The target was a YbaY family lipoprotein from Dokdonella, possibly a single domain of it. Its binding site spanned a face of strands and the neighbouring loops, against which a helical minibinder of 74 residues laid its first and third helices. Every structure and every verdict on binding here came from computation, not experiment.

Target sequence: MRQLLSLFLALGLVACQSAPRPKAATLSPASTTTAILGQATYLERIRLAPGATLDVQLIDEEGNTIAQQSFAELHGPPYDFALPYDTTRILSTHRYALRATLRNASGHLEFATDTRVAVTPGGTQRVELRLVRAAAANPR

Starting binder: SAFFRFAERALRIMDNNPDLREAFRRIRRELRRLLRRIERRGDSERARRRRRQLINFMPFFRQLYRLRRARRQQ

In silico complex, binder last:
Amino acid sequence: MRQLLSLFLALGLVACQSAPRPKAATLSPASTTTAILGQATYLERIRLAPGATLDVQLIDEEGNTIAQQSFAELHGPPYDFALPYDTTRILSTHRYALRATLRNASGHLEFATDTRVAVTPGGTQRVELRLVRAAAANPR
Amino acid sequence: SAFFRFAERALRIMDNNPDLREAFRRIRRELRRLLRRIERRGDSERARRRRRQLINFMPFFRQLYRLRRARRQQ
Repeated sequence: MRQLLSLFLALGLVACQSAPRPKAATLSPASTTTAILGQATYLERIRLAPGATLDVQLIDEEGNTIAQQSFAELHGPPYDFALPYDTTRILSTHRYALRATLRNASGHLEFATDTRVAVTPGGTQRVELRLVRAAAANPR
Repeated sequence: SAFFRFAERALRIMDNNPDLREAFRRIRRELRRLLRRIERRGDSERARRRRRQLINFMPFFRQLYRLRRARRQQ
């Protein structure tokens, strides 16, 4: 209990110290921060050993990373994720997508998205990511 | 799932609270309630669920915090 509280309290204190005085009345900002919620899964009937990690990226048309998170202590498949992102970095004339990788405890890539999954900018979304076995399986 | 419901609630709390300290305090309180409920279900399962919830929420909170902090420093 205290470990989680200590981490967030320290981050919160730093944020409070950095906050400037606003010049105008502050209303709750329009939805400039939101998240993509979703599940990553694969069809193979296998479970990875403990220590696997899921990495999820939101990327733009040029492949630049807009947001990224790693998730550990996975219980799945399917693997739940939440990826916060800044909507002010989203241009309505541009395309955005998710991709993901699933690595074992040794860091070896086991699964990844086959094709990028398009996302709609500006709102909270729930998406499904299909993972496929990574090409170039481990050497013997 | 409980993960998605908590994540959605955390987002609403952040959107509805311009004071970052107050928003974070409310989200922490909700997390404690979730962990206490899980804890009442058993020792080894409870400990594993508690660790999963903490680990799975940390990257979400860090990213959410960074985005909100960056906006305030504009």

The first mutant was R52S/R72L. Binder Arg52 had packed against and hydrogen-bonded to target His75, while Arg72 had no steady partner. The modelled interface improved, and this became the working design. In a shifted pose, Ser52 bonded to the backbone of target Glu73, Leu72 met target Leu27, and binder Glu45 took up His75. Either replacement could have been responsible.

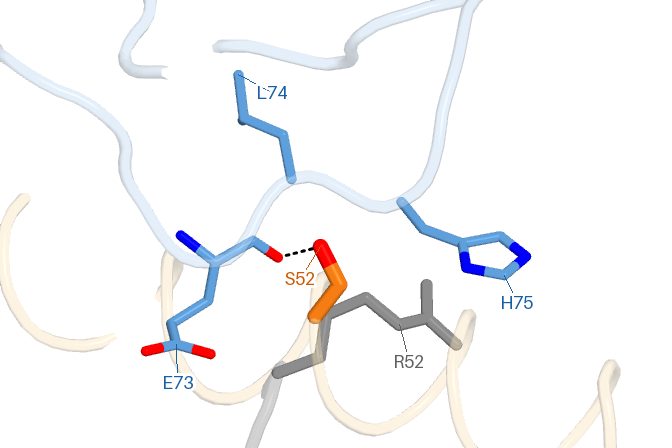
R52S beside target Glu73, Leu74 and His75, with the old side chain gray, the new one orange and target residues blue. Each close-up shows one of several predicted models, with close polar atoms joined by dashes; the text follows the consensus of the predictions, so the two can differ.

F60H altered a third-helix ring resting on target Ala35, Ala82 and Pro84. The result was a predicted loss. Histidine touched target Phe71 and Ala82 instead, and as the pose moved, binder Leu11 left target Thr34 and Ala35. A smaller, polar ring probably suited this nonpolar patch less well.

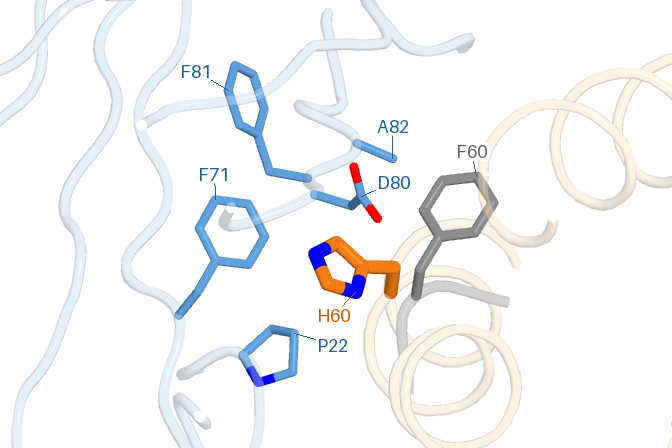
F60H near target Phe71 and Ala82, with the old binder laid onto the new pose.

Binder Leu64, changed by L64T, had also packed on target Pro84. This mutant came out behind in the prediction. Threonine only grazed target Thr33 and Pro84, suggesting that covering the proline took a longer hydrophobic side chain.

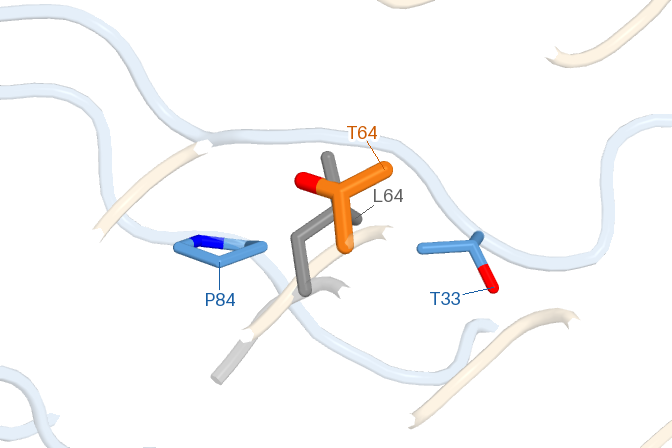
L64T with target Thr33 and Pro84.

A7R/R68Q replaced an alanine lightly touching target Leu37 and Ala82 and an arginine lying on target Pro29. The modelled interface deteriorated sharply, leaving no reliable pose. Arginine may have been too bulky for position 7, though that replacement was not tried alone.

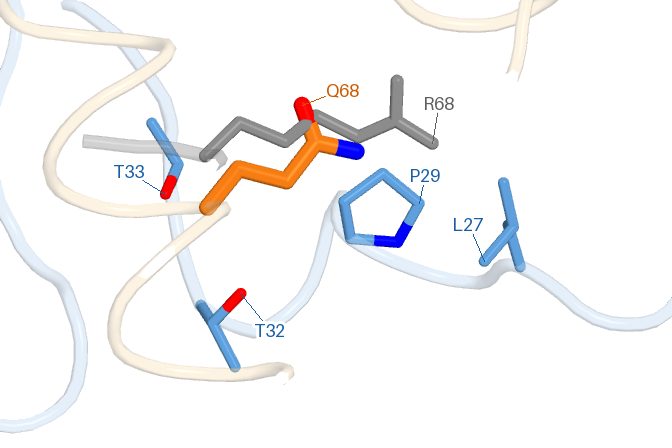
R68Q laid onto the earlier pose, near target Leu27, Pro29, Thr32 and Thr33.

Next came I55R/R71Q. Binder Ile55 had packed on target Glu73, while Arg71 had lain on target Thr32 and Thr88 and formed a salt bridge with Asp86. The pair brought a predicted gain and was carried forward. Arg55 added a salt bridge to its packing on Glu73, and Gln71 hydrogen-bonded to target Thr32 and Thr33. Together these polar matches plausibly outweighed the lost bridge.

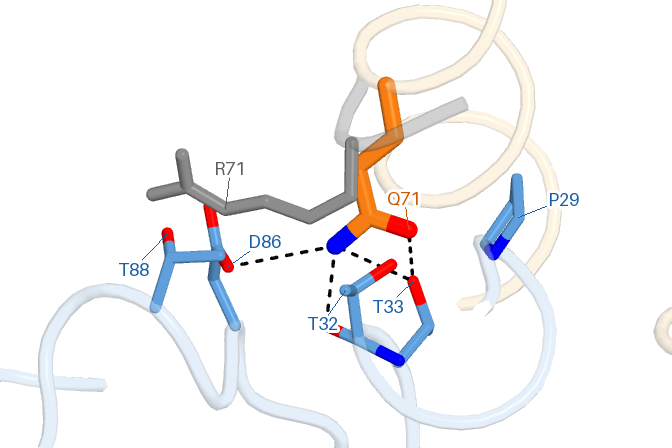
R71Q among target Thr32, Thr33, Asp86 and Thr88.

F3L/F4Y/I27L/R41M involved both of the first two helices. Phe3 had covered target Asp80, Phe81 and Ala82; Phe4, target Leu37, Gly38, Gln39, Asp80 and Arg126; and Ile27, target Leu11. Arg41 had no lasting contact. The mutant fell far behind in the prediction. Leu3 scarcely reached Asp80, Tyr4 bonded to the Gly38 backbone but left Leu37, and positions 27 and 41 held nothing steadily. Thinner packing on the strands was a likely cause.

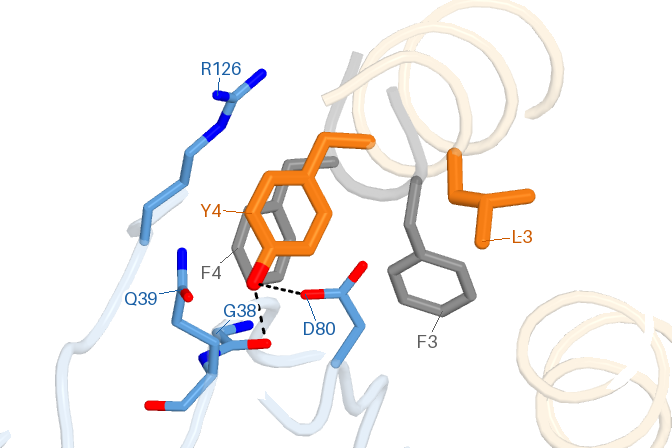
F4Y and F3L near target Gly38, Gln39, Asp80 and Arg126, with the old binder laid onto the new pose.

N17D changed a binder loop residue with no regular target contact. The prediction was essentially unchanged, and the working design stayed. Aspartate found no partner either, which probably explained the indifference.

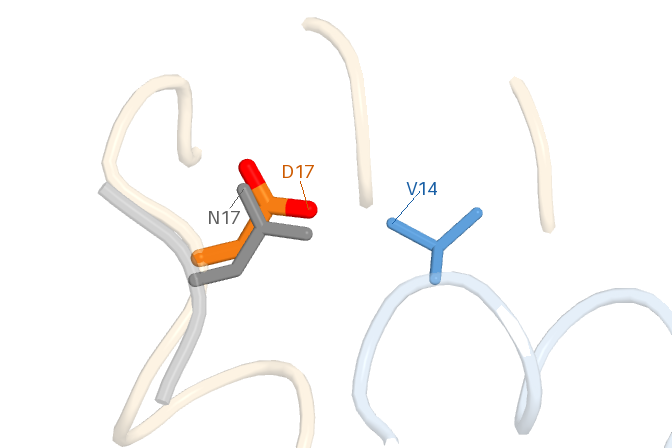
N17D with target Val14.

D15E lengthened a first-helix acid that brushed target Thr33. The modelled interface held level, so the replacement was not kept. Glutamate brushed target Ser31 instead. The pose shifted and the binder lost contacts with target Leu4, Phe8 and Thr33, apparently at little net cost.

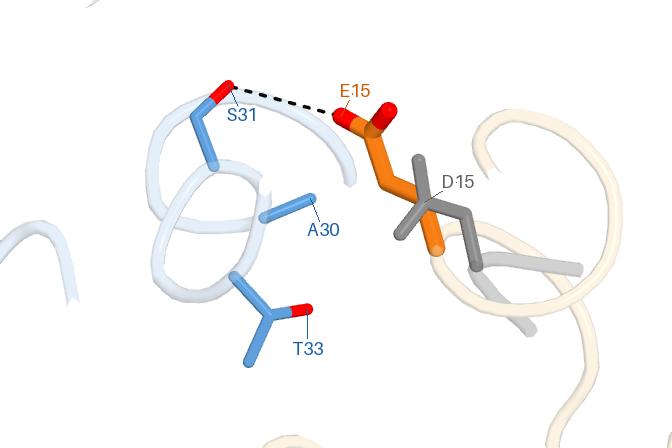
D15E near target Ala30, Ser31 and Thr33.

Binder Arg49 had packed on target His75, close to the like charge of target Arg47, before R49W replaced it. A large predicted loss followed, and no dependable pose emerged. Any relief from repulsion was evidently insufficient; perhaps the rigid indole could not fit beside the loop as flexible arginine had.

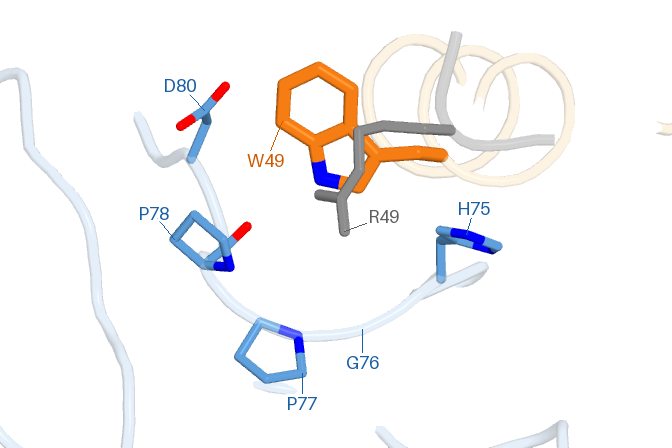
R49W laid onto the earlier pose, beside target His75, Gly76, Pro77, Pro78 and Asp80.

In F4I/F6M/L54I/F60Y, Phe4 had spanned the strands around target Leu37, Phe6 had touched target Leu4 and Phe8, Leu54 had touched that same leucine, and Phe60 had covered target Ala82 and Pro84. The mutant came out ahead in the prediction and became the working design. Ile4 kept Leu37 and Gly38, Tyr60 kept Ala82 and Pro84, Met6 skimmed Phe8, and Ile54 had no stable partner. Binder Gln71 gained target Ala30 and Ser31 but lost its bond to Thr33. These contacts did not readily explain the gain.

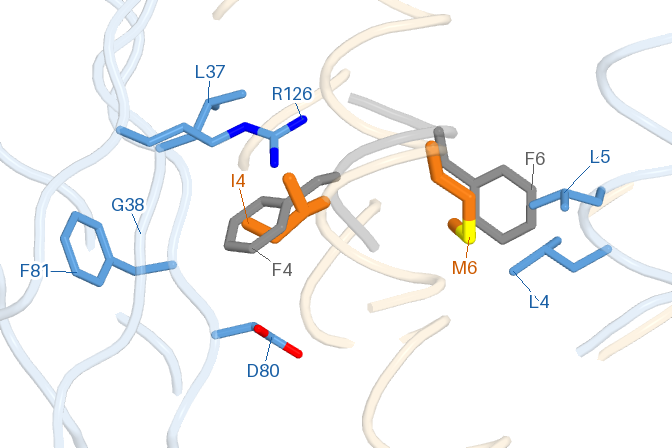
F4I and F6M with target Leu4, Leu5, Leu37, Gly38 and Arg126.

A2G/L31V trimmed two binder residues that made no consistent contact with the target. The prediction hardly moved, and neither was retained. Both positions remained unengaged, and a restored bond from binder Gln71 to target Thr33 made no evident difference.

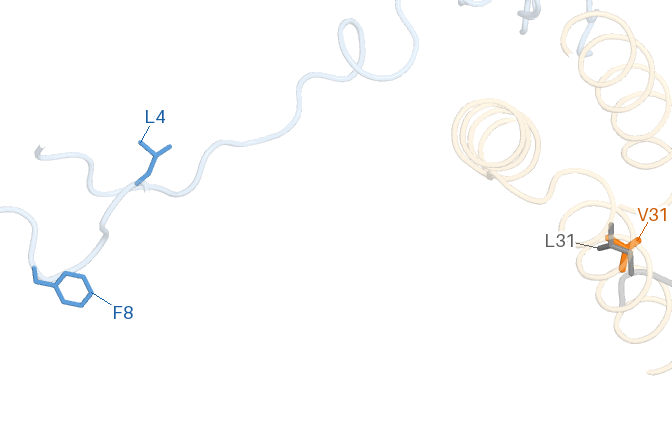
L31V near target Leu4 and Phe8.

R26L replaced a second-helix arginine that only glanced off target Val14. The modelled interface deteriorated. Leucine made no steady contact, and in the altered pose binder Gln71 lost its bond to target Ala30 while binder Gln53 gained one to target Asp80. The cause was unclear and may have been indirect.

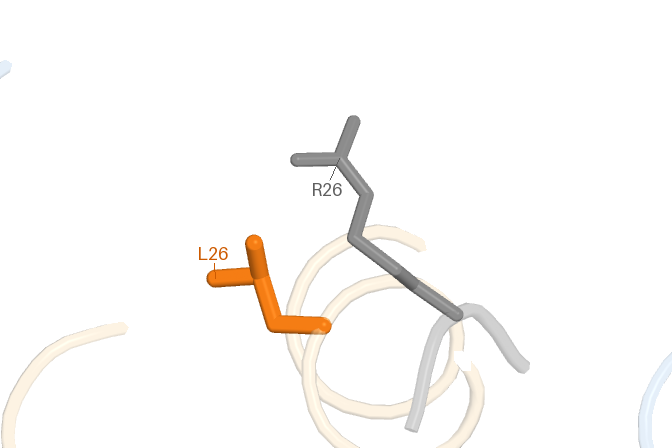
R26L, with the old binder laid onto the new pose and no target residue close enough to draw.

F3Q/R49H/R55D/P59N changed residues that had all engaged the target: Phe3 at Asp80 through Ala82, Arg49 at His75, Arg55 at Glu73, and Pro59 through a backbone hydrogen bond to Gln69. The predicted loss was severe, and the binder could not be placed with confidence. Putting aspartate opposite Glu73 and removing the ring at position 3 were both plausible causes, though neither was isolated.

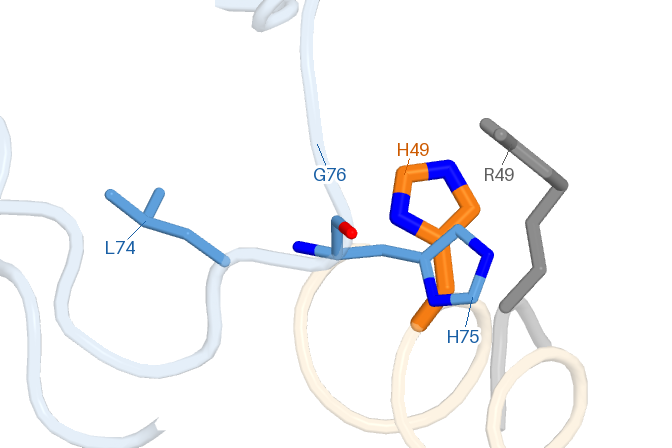
R49H laid onto the earlier pose, near target Leu74, His75 and Gly76.

L67F/L72E altered the end of the third helix, where Leu67 had packed on target Thr33, Pro84 and Tyr85, and Leu72 on target Pro29. Here the modelled interface deteriorated greatly. Phe67 kept Pro84 and Tyr85 but lost Thr33, Glu72 found no partner, and the shifted binder gave up contacts with target Ala35, Glu73 and His75. Added bulk or the loss of a nonpolar contact could have unseated the helix.

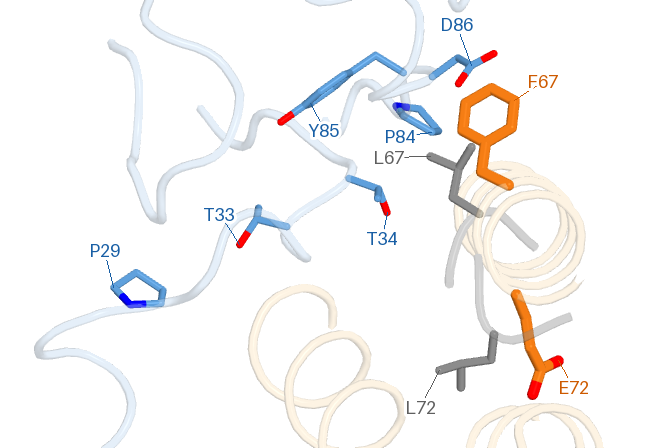
L67F and L72E near target Pro29, Thr33, Pro84 and Tyr85.

Q63S shortened a binder glutamine that had rested on target Pro84. The modelled interface improved, and the serine entered the working design. It hydrogen-bonded to target Gln69, while binder Arg48 gained packing on target His75. A small hydroxyl-bearing side chain apparently fitted this spot better than a long amide.

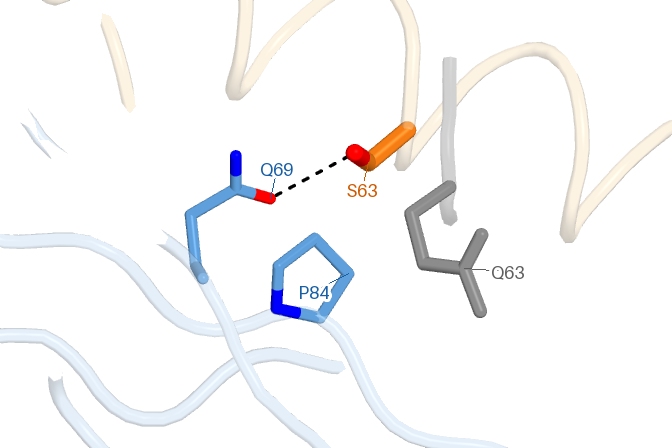
Q63S with target Gln69 and Pro84.

M58L/Y60F changed a methionine without a steady partner and the tyrosine covering target Ala82 and Pro84. It came out behind in the prediction. Phe60 kept both contacts and added target Ala35, and Leu58 stayed unengaged, but the binder's first helix lost target Phe8 and Arg126. This hinted at a preference for tyrosine at position 60, although the two replacements were not separated.

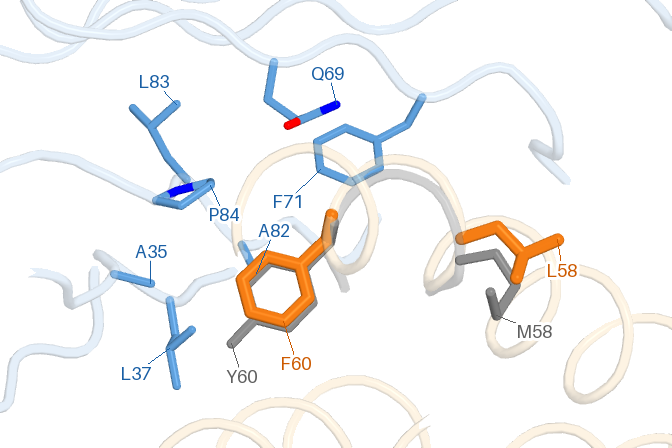
Y60F and M58L with target Ala35, Phe71, Ala82 and Pro84.

The best design carried F4I/F6M/R52S/L54I/I55R/F60Y/Q63S/R71Q/R72L. It came out far ahead of the starting binder in the prediction, with a confidently modelled interface.

Final binder: SAFIRMAERALRIMDNNPDLREAFRRIRRELRRLLRRIERRGDSERARRRRSQIRNFMPYFRSLYRLRRAQLQQ

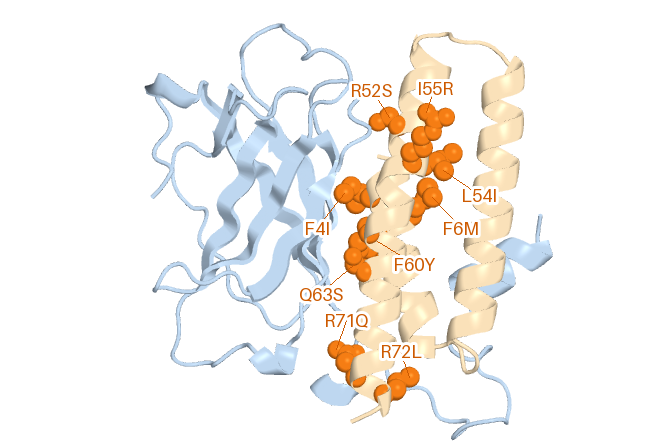
The final complex, with the target pale blue, the binder pale orange and side chains that differ from the start as orange spheres.

Overall, the predictions favored nonpolar cover for the target's strands. Binder Phe3 lay over target Asp80 through Ala82, Ile4 and a small Ala7 met target Leu37, and Leu11 reached target Thr34 and Ala35. Around target Pro84, they favored a large aromatic ring at binder position 60, leucine at 64 and probably 67, and a serine at 63 that bonded to target Gln69. The target loop bearing Glu73 and His75 suited polar partners: binder Glu45, Ser52 and Asn56 for hydrogen bonds, and arginines at 48, 49 and 55 for packing.

The predictions argued against histidine at binder position 60, threonine at 64, tryptophan at 49 and, for less clear reasons, leucine at 26. On the weaker evidence of combined replacements, they also discouraged removing the ring at 3, adding bulk at 7 or 67, and placing an acid at 55 or 72.